# Tuning a minibinder against an Erwiniaceae fimbrial protein

The target is a fimbrial protein from Erwiniaceae, possibly a single domain of it.

Target sequence: MSNGTITFSADIIRESMSIPVIRRAIESIDPGPSGNIHVDMGAVSESQLSGIGNAVRPVMFEMRFDNYDASKVRVNFEGISSEFISGALESTNPAVAVRLYDAYGNILPINTPREYPLYPGVNVIRFISSLVVTGDKVCAGSLKASASYTLSYA

Starting binder: DEESRPLNGRRFIAYYLENGTVVRVFRRVSTGKFYIKVQEEDEEPESEEEYEASGRPIENLAALVEYLSENYSEKVSDEIFNKVVSLLNEQ

Predicted structure:
């Protein structure tokens, strides 16, 4: 069993600017007693963050499992759920949460474990994070959201 | 304009660009793959078979996110993403 922290960050800006979309290869996590993942979601215009329930700024992150003597891994992202959109991770912005998805587009509610097969050799499990609007007034400024993750091998 | 329409019981997303074209995304539920075509906005939507035969295949949502970021502005990419995930997670 391994535990770690995942932190999401973004900067919410007032001006609508042409900002290059950067897909971030993000940290592969090694299986150990702990590990920290940081997902930098970049600058996001507040004008893109209108309409409760709308999702923007998808950013991928991944977990890499090399040569594990296990046939599956159980992954759980633990954190404080948004009171407005159940299963989305609460952030420091009261009108924005972070929603997680598997690579196939299924929403991954936080605090809900999921199992993934592991095969001999290198396994890469990809996830997507997005910002989701939870309120009418999105304030500019930095945004952070934090969760723990727990990995259990079988 | 419609953001999505069933096509033979399958999900289909349309996003209209300012230049008079439309990005259409079809998802094959049984495989989870996506197929993307850019068409003139006055063209009739094609059948799912035509999308699988001539559309750009995209393996999954992660691959779709990469494709959108490489081919469209941030605004367009985010709006297409939002339409896709909203449709996929509705019941």
């Amino acid at each position: 069993m391994s535990n770690g922290t995942i932190t999401f960050s973004a900067d919410i800006i007032r001006e609508s600017m042409s900002i290059p979309v950067i897909r971030r290869a993000i940290e592969s996590i090694d299986p150990g007693p702990s590990g920290n993942i940081h997902v930098d979601m970049g600058a996001v215009s507040e004008s893109q963050l209108s309409g409760i329930g709308n999702a923007v700024r998808p950013v991928m992150f991944e977990m890499r499992f090399d040569n594990y003597d296990a046939s599956k891994v159980r992954v759980n992202f633990e954190g404080i759920s948004s009171e407005f959109i159940s299963g989305a991770l609460e952030s420091t912005n009261p009108a924005v949460a972070v929603r997680l998805y598997d690579a196939y587009g299924n929403i991954l509610p936080i605090n809900t474990p999921r199992e993934y097969p592991l095969y001999p050799g290198v396994n890469v499990i990809r996830f997507i994070s997005s910002l989701v609007v939870t309120g009418d007034k999105v304030c500019a400024g930095s945004l952070k959201a934090s969760a723990s993750y727990t990995l259990s091998y079988a | 304009d419609e953001e999505s329409r069933p096509l033979n019981g399958r999900r289909f997303i349309a996003y209209y660009l300012e230049n008079g074209t439309v990005v259409r995304v079809f998802r094959r539920v049984s495989t989870g793959k996506f197929y993307i075509k850019v068409q003139e906005e006055d063209e009739e939507p094609e059948s799912e078979e035509e999308y699988e035969a001539s559309g750009r295949p995209i393996e999954n949502l992660a691959a779709l996110v990469e494709y959108l970021s490489e081919n469209y502005s941030e605004k367009v990419s985010d709006e297409i993403f939002n339409k896709v995930v909203s449709l996929l997670n509705e019941q």

All structures and binding effects here are computed predictions, not measurements.

## Round 1: Phe81→Tyr

The binder's Phe81, on helix 3, rests against target Ala55, Pro58, Tyr101, Ile128 and Ser130. Adding a hydroxyl is predicted to destabilize the complex, so the starting design stays as the current lead.

Tyrosine hydrogen-bonds to target Ser130 but leaves Tyr101 and Ile128, and binder Asn82 and Asn89 lose hydrogen bonds. Accommodating the hydroxyl probably disturbs the helix's fit.

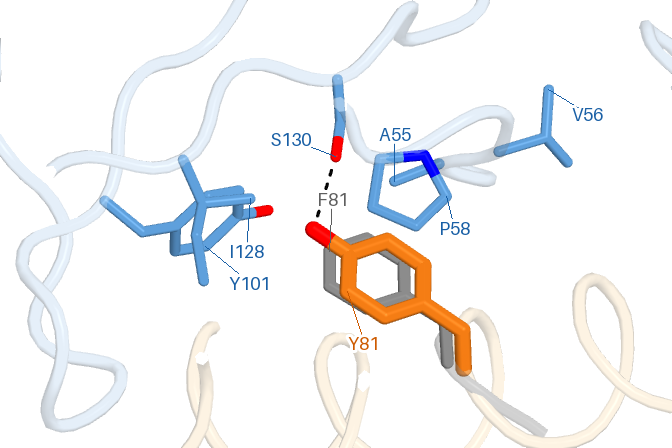
Phe81→Tyr near target Tyr101, Ile128 and Ser130, with the old side chain gray, the new one orange and target residues blue. Dashes in these pictures mark polar contacts in a single prediction; a bond that most other predictions lack is treated as absent in the text.

## Round 2: Val65→Leu

On binder helix 2, Val65 touches only target Pro58. Computed binding goes up with leucine, which enters the lead.

The longer side chain keeps Pro58 and also reaches target Met60 and Ile128. It likely covers more of this nonpolar patch, shielding it from water.

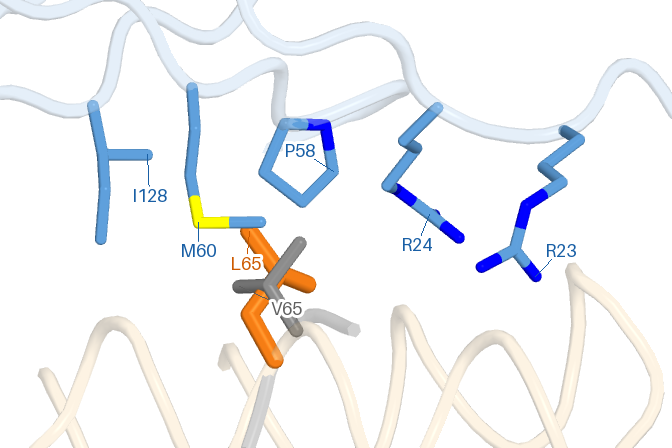
Val65→Leu with target Pro58, Met60 and Ile128.

## Round 3: Ala63→Glu

Binder Ala63, also on helix 2, has no lasting contact with the target. Glutamate leaves predicted affinity essentially unchanged and is not kept.

It only grazes target Arg126. Opposite charges that fail to form a salt bridge probably add little.

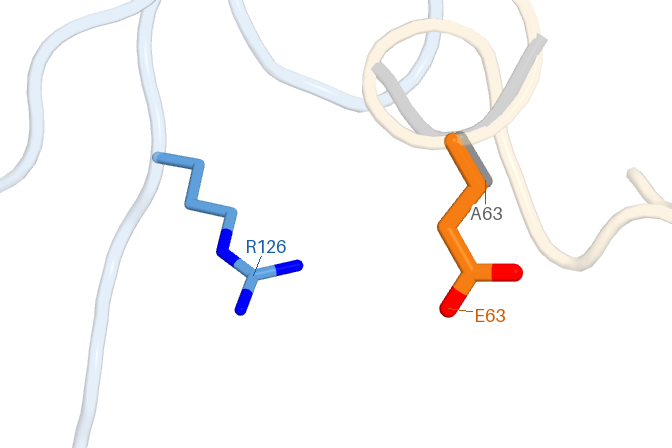
Ala63→Glu with target Arg126.

## Round 4: Asn82→Met

Asn82, on binder helix 3, lies against target Ala55 and hydrogen-bonds to its backbone. The methionine variant is less likely to bind, by the model, and Asn82 stays.

Methionine packs against target Ala55 and Pro58 but cannot replace the amide's hydrogen bond. Binder Phe81 also loses packing, and binder Asp78 trades its bond to the target Arg57 backbone for a salt bridge. Asparagine may hold the helix in register.

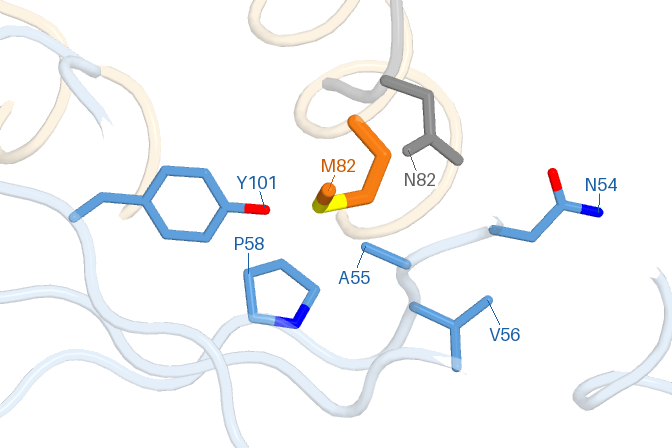
Asn82→Met with target Asn54, Ala55 and Pro58.

## Round 5: Leu88→Val

Near the end of binder helix 3, Leu88 brushes target Tyr104 and Gly105. Valine is expected to enhance affinity and joins Leu65 in the lead.

Though smaller, it settles against target Gly105 and Asn106. A compact side chain may let the helix sit closer to this loop.

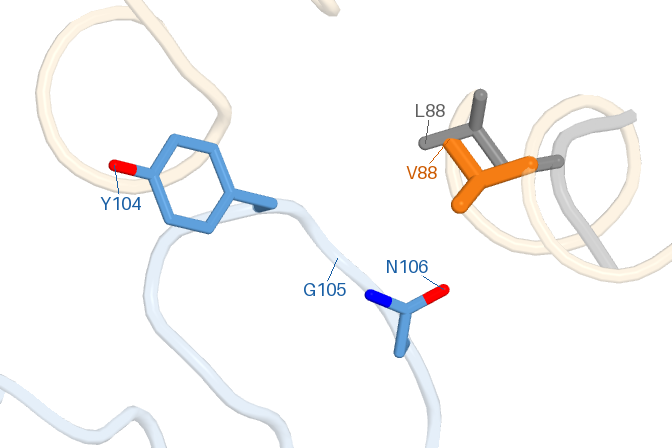
Leu88→Val with target Tyr104, Gly105 and Asn106.

## Round 6: Gly32→Arg, Ala62→Trp, Glu74→Gln

Binder Gly32, on strand 3, has no steady target contact. On helix 2, Ala62 packs against target Met60 and Ala103, sharing a backbone hydrogen bond with the latter. On helix 3, Glu74 hydrogen-bonds to target Gln48 and forms a salt bridge with Arg57. Computed binding holds about level, and none of the mutations is kept.

The new arginine meets target Tyr104, while tryptophan keeps the backbone bond and covers target Met60, Phe61 and Arg126. Glutamine hydrogen-bonds to Arg57 but gives up the salt bridge and Gln48. Gains and losses may cancel.

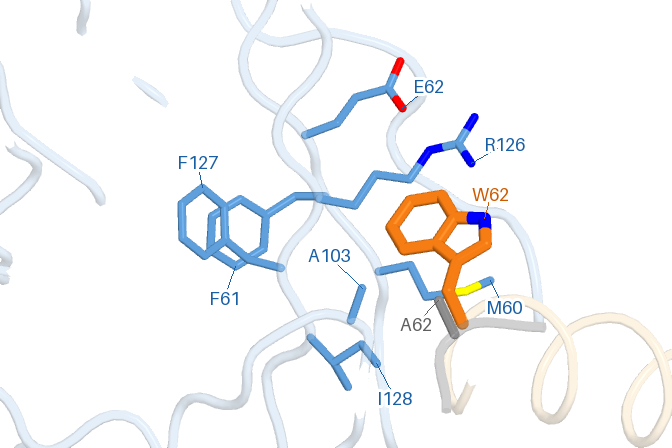
Ala62→Trp with target Met60, Phe61, Ala103 and Arg126.

## Round 7: Asn82→Met

With Val88 in place, binder Asn82 touches target Asn54 and Ala55 and still bonds to the Ala55 backbone. Here methionine is predicted to destabilize the complex severely, and the lead stands.

Again, contact with target Pro58 comes at the expense of the hydrogen bond. Binder Leu61 and Glu74 also lose contacts, suggesting that the disturbance spreads across both helices.

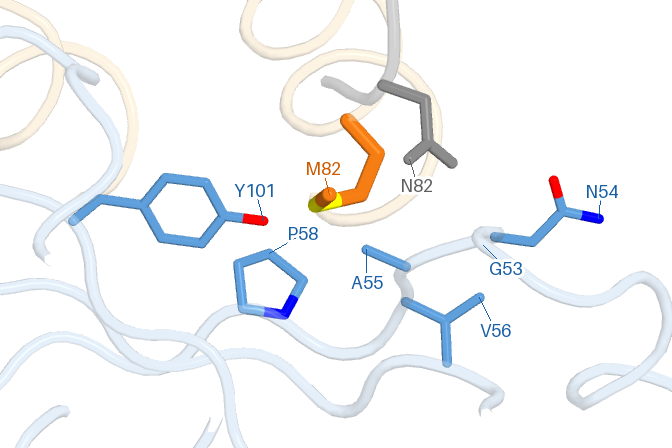
Asn82→Met with target Asn54, Ala55 and Pro58.

## Round 8: Ala62→Arg, Glu66→Val, Asn82→Leu

Binder Ala62 and Glu66, both on helix 2, lie against target Met60, while Asn82 bonds to the target Ala55 backbone. The combination is far less likely to bind, by the model, and is dropped.

No reliable bound arrangement emerges, so there are no new contacts to interpret. Losing Asn82 is a plausible cause, but the other mutations may contribute.

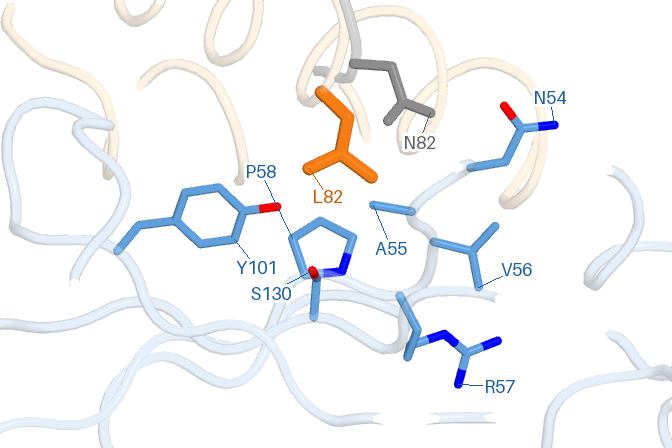
Asn82→Leu with target Asn54, Ala55 and Pro58.

## Round 9: Leu61→Phe, Ala62→Trp, Glu74→Gln

Leu61, on binder helix 2, packs against target Tyr104, Gly105 and Ile128. Like neighboring Ala62, it shares a backbone hydrogen bond with target Ala103, while binder Glu74 pairs with target Arg57. Computed binding falls sharply, leaving the lead unchanged.

Phenylalanine keeps leucine's contacts, tryptophan extends to target Ile26, and glutamine again loses the salt bridge. The contacts do not explain so large a drop. Since the last two mutations were tolerated in round 6, binder Phe61 is the suspect, perhaps crowding the adjacent tryptophan.

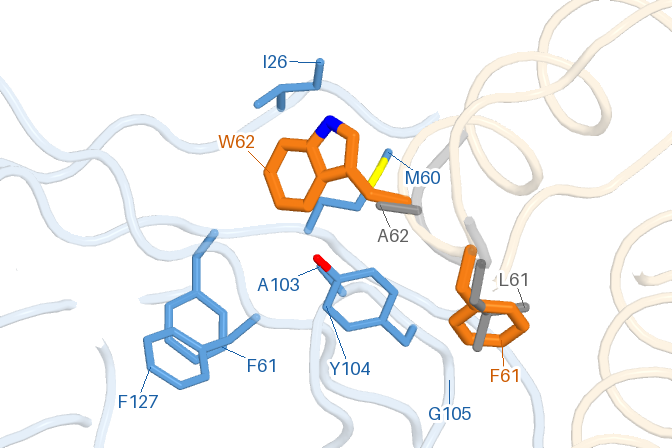
Ala62→Trp and Leu61→Phe with target Ile26, Met60, Ala103 and Tyr104.

## Round 10: Ala63→Glu

In the current lead, binder Ala63 still has no steady partner on the target. Glutamate is expected neither to help nor to hurt, so alanine remains.

The longer side chain finds no lasting contact either, suggesting that this position lies outside the interface.

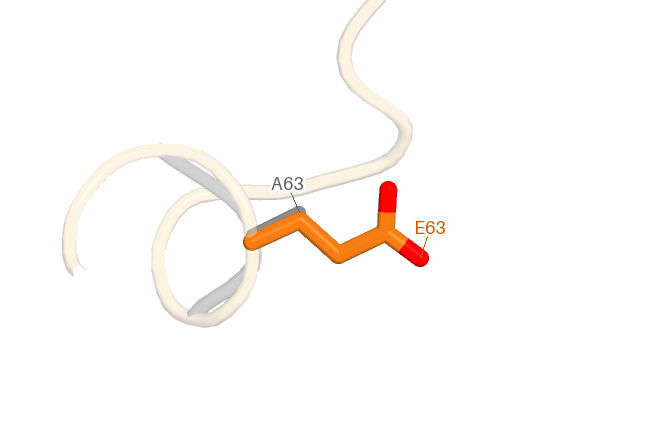
Ala63→Glu, with no target residue close enough to be drawn.

## Round 11: Ala62→His, Asn82→Arg, Val85→Leu

Binder Ala62 sits against target Met60 and Ala103, and Asn82 bonds to the target Ala55 backbone. A turn further along helix 3, Val85 packs against target Tyr101 and Ile107. These mutations are expected to reduce affinity greatly and are discarded.

Histidine adds contacts with target Arg126 and Ile128, but arginine loses the hydrogen bond, and both it and leucine merely skim the target. The larger side chains may push helix 3 away, though neither is tested alone.

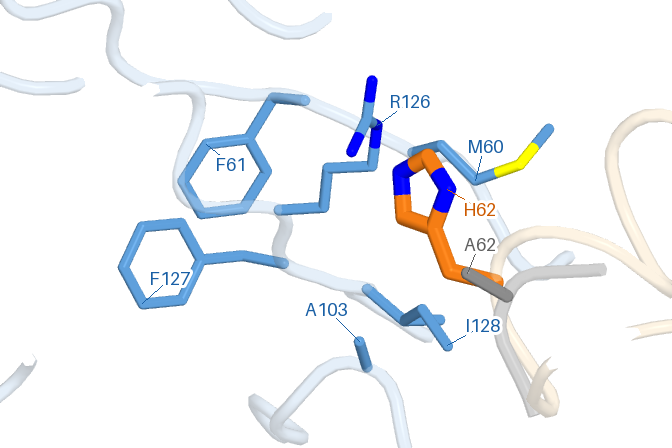
Ala62→His with target Met60, Ala103, Arg126 and Ile128.

## Round 12: Glu66→Asp

Binder Glu66 lies against target Met60. Shortening it to aspartate makes no appreciable difference to computed binding, and the lead keeps glutamate.

Aspartate leaves Met60 and forms a salt bridge with target Arg24, apparently an even trade.

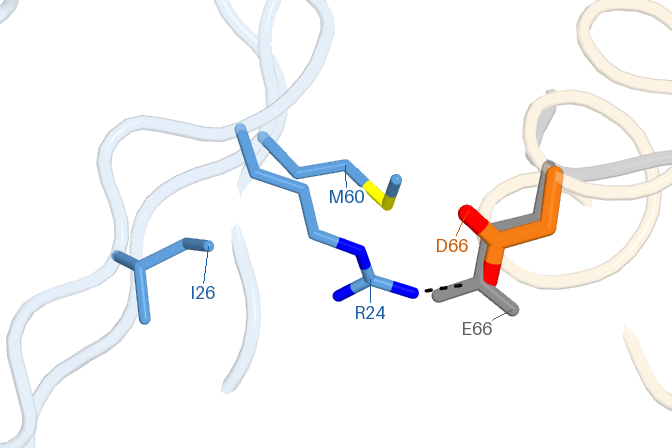
Glu66→Asp with target Arg24, Ile26 and Met60.

## Round 13: Glu74→Arg

Binder Glu74 hydrogen-bonds to target Gln48 and pairs with the positive Arg57. Reversing its charge is expected to hurt badly, so glutamate stays.

The new arginine bonds to the backbone of target Arg23 but places its positive charge beside Arg57. Repulsion in place of attraction likely explains the loss, and binder Leu65, Phe81 and Asn82 shed packing too.

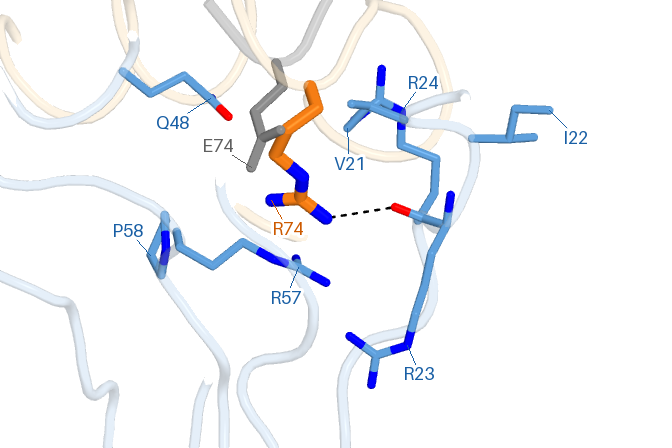
Glu74→Arg with target Arg23, Gln48 and Arg57.

## Round 14: Phe34→Leu, Glu46→Pro, Ala62→Trp

Neither binder Phe34, on strand 3, nor Glu46, in a loop, steadily touches the target. Ala62 contacts target Met60 and Ala103. Together the mutations are predicted to stabilize the complex, and all three enter the lead.

Tryptophan preserves those contacts and the backbone bond while spreading onto target Arg126 and Ile128. Its broad ring is a plausible source of the gain. However, leucine and proline, though still off the interface, could affect the binder's fold, so the credit cannot be assigned.

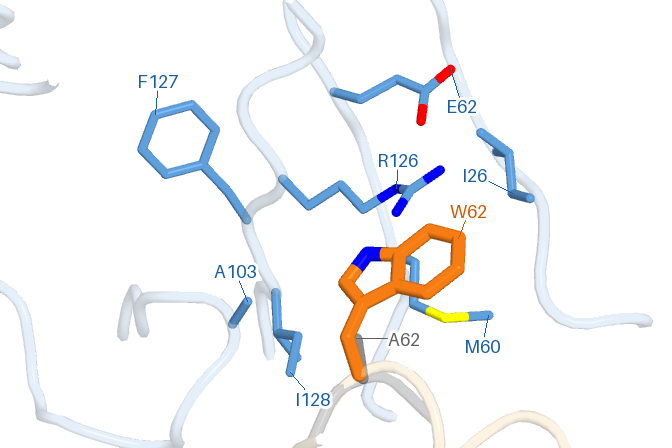
Ala62→Trp with target Met60, Ala103, Arg126 and Ile128.

## Round 15: Ser54→Thr, Glu74→Gln, Asn82→Met

Binder Ser54, on helix 1, makes no lasting target contact, whereas Glu74 engages target Gln48 and Arg57, and Asn82 the target Ala55 backbone. By the model, this variant is much less likely to bind, and it is set aside.

Threonine stays clear of the target. Glutamine loses the salt bridge, methionine loses the hydrogen bond, and binder Asp78 releases the target Arg57 backbone. Weakening these polar anchors together probably loosens helix 3.

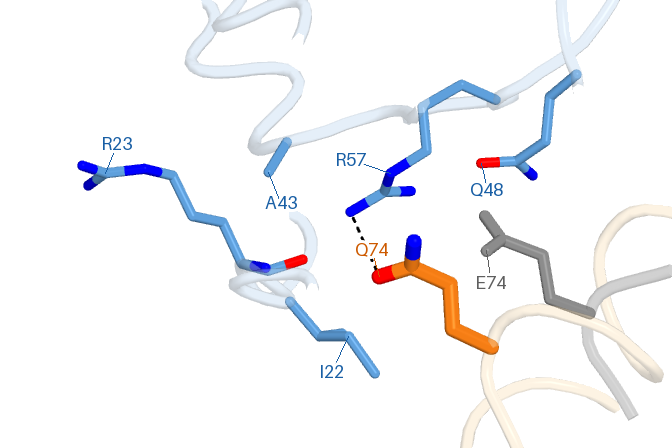
Glu74→Gln with target Arg23, Gln48 and Arg57.

## Round 16: Gly32→Arg, Leu61→Phe, Asn82→Met

Binder Gly32 now grazes target Tyr104, Leu61 packs against target Tyr104, Gly105 and Ile128, and Asn82 bonds to target Ala55. Computed binding drops steeply, and the lead is retained.

Arginine only brushes target Asn106, phenylalanine loses Ile128, and methionine again lacks the hydrogen bond. Methionine's earlier results could account for the decline, leaving phenylalanine's share uncertain.

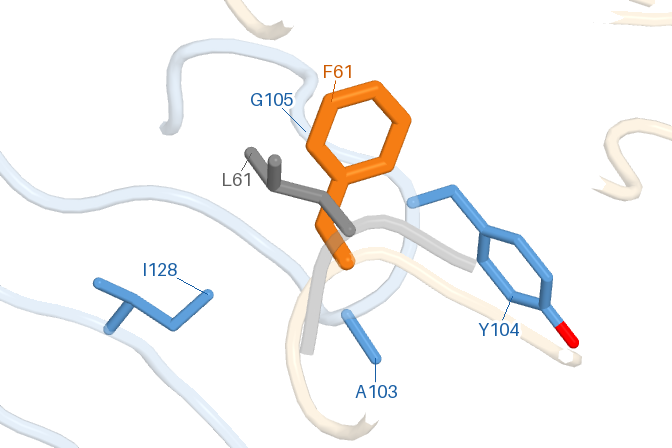
Leu61→Phe with target Ala103, Tyr104, Gly105 and Ile128.

## Round 17: Leu65→Asp, Val88→Phe, Asn89→His

Binder Leu65 covers target Pro58, Met60 and Ile128. At the end of helix 3, Val88 meets target Gly105 and Asn106, and Asn89 hydrogen-bonds to the backbone of target Gly105 and Ile107. A large reduction in affinity is expected, and nothing is carried forward.

The binder shifts on the target. Aspartate forms salt bridges with target Arg23 and Arg24 but abandons Pro58 and Ile128. Phenylalanine finds no steady contact, histidine loses the Ile107 bond, and binder Trp62 loses its backbone bond to target Ala103. The new charge pairs apparently cannot repay these losses.

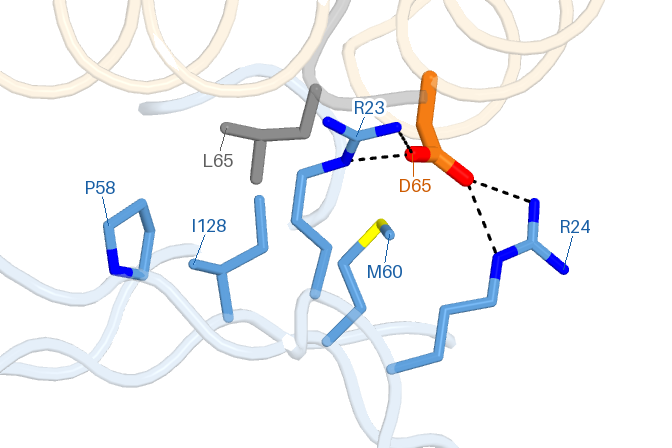
Leu65→Asp with target Arg23, Arg24, Pro58, Met60 and Ile128.

## Round 18: Gly32→Arg

Binder Gly32 makes only glancing contact with target Tyr104. Arginine leaves computed binding about where it was and is not adopted.

It does pack against Tyr104, but this peripheral contact may barely offset the cost of restraining a flexible side chain.

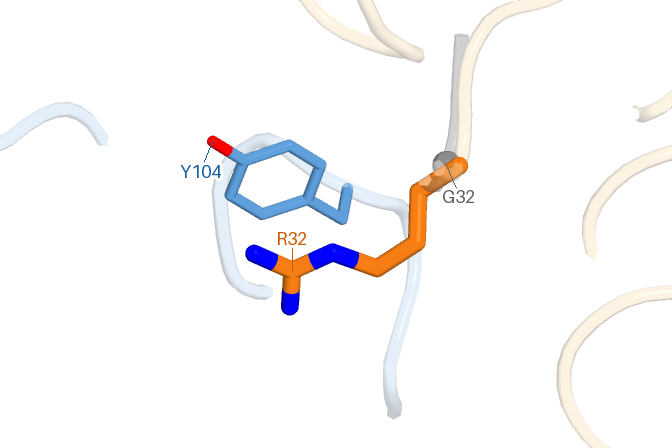
Gly32→Arg with target Tyr104.

## What this target wants from a binder

The best design is the round 14 lead, carrying Phe34→Leu, Glu46→Pro, Ala62→Trp, Val65→Leu and Leu88→Val. By the model, it is far more likely to bind than the starting design, and its interface is confidently predicted.

Final binder: DEESRPLNGRRFIAYYLENGTVVRVFRRVSTGKLYIKVQEEDEEPPSEEEYEASGRPIENLWALLEYLSENYSEKVSDEIFNKVVSLVNEQ

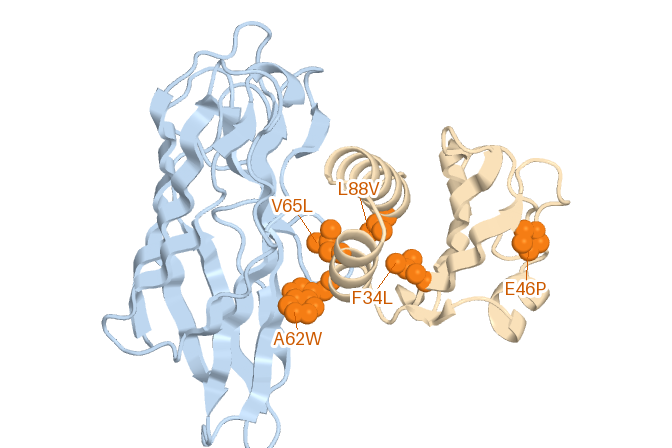
The final complex, with the target pale blue, the binder pale orange and side chains that differ from the start as orange spheres.

The predictions favor hydrophobic coverage of target Pro58, Met60, Tyr101 and Ile128. Binder helix 2 supplies Leu61, Leu65 and Trp62, the last supported only in combination, with the backbone at 61 and 62 bonding to target Ala103. Helix 3 contributes Phe81 and compact valines at 85 and 88.

They also favor polar anchors along helix 3: negative Glu74 beside target Arg57, Asp78 at the Arg57 backbone, Asn82 at the Ala55 backbone, and Asn89 at the backbone of Gly105 and Ile107. Asn82 has the strongest support, since every variant replacing it lowers computed binding.

In the binder, the predictions argue against a positive charge at 74, a hydroxyl on Phe81 and methionine at 82. Phenylalanine at 61 or 88, aspartate at 65, leucine at 85 and histidine at 89 also look unfavorable, though only in combinations. Arginine at 32, glutamate at 63 and aspartate at 66 offer no predicted gain, even where they add a contact.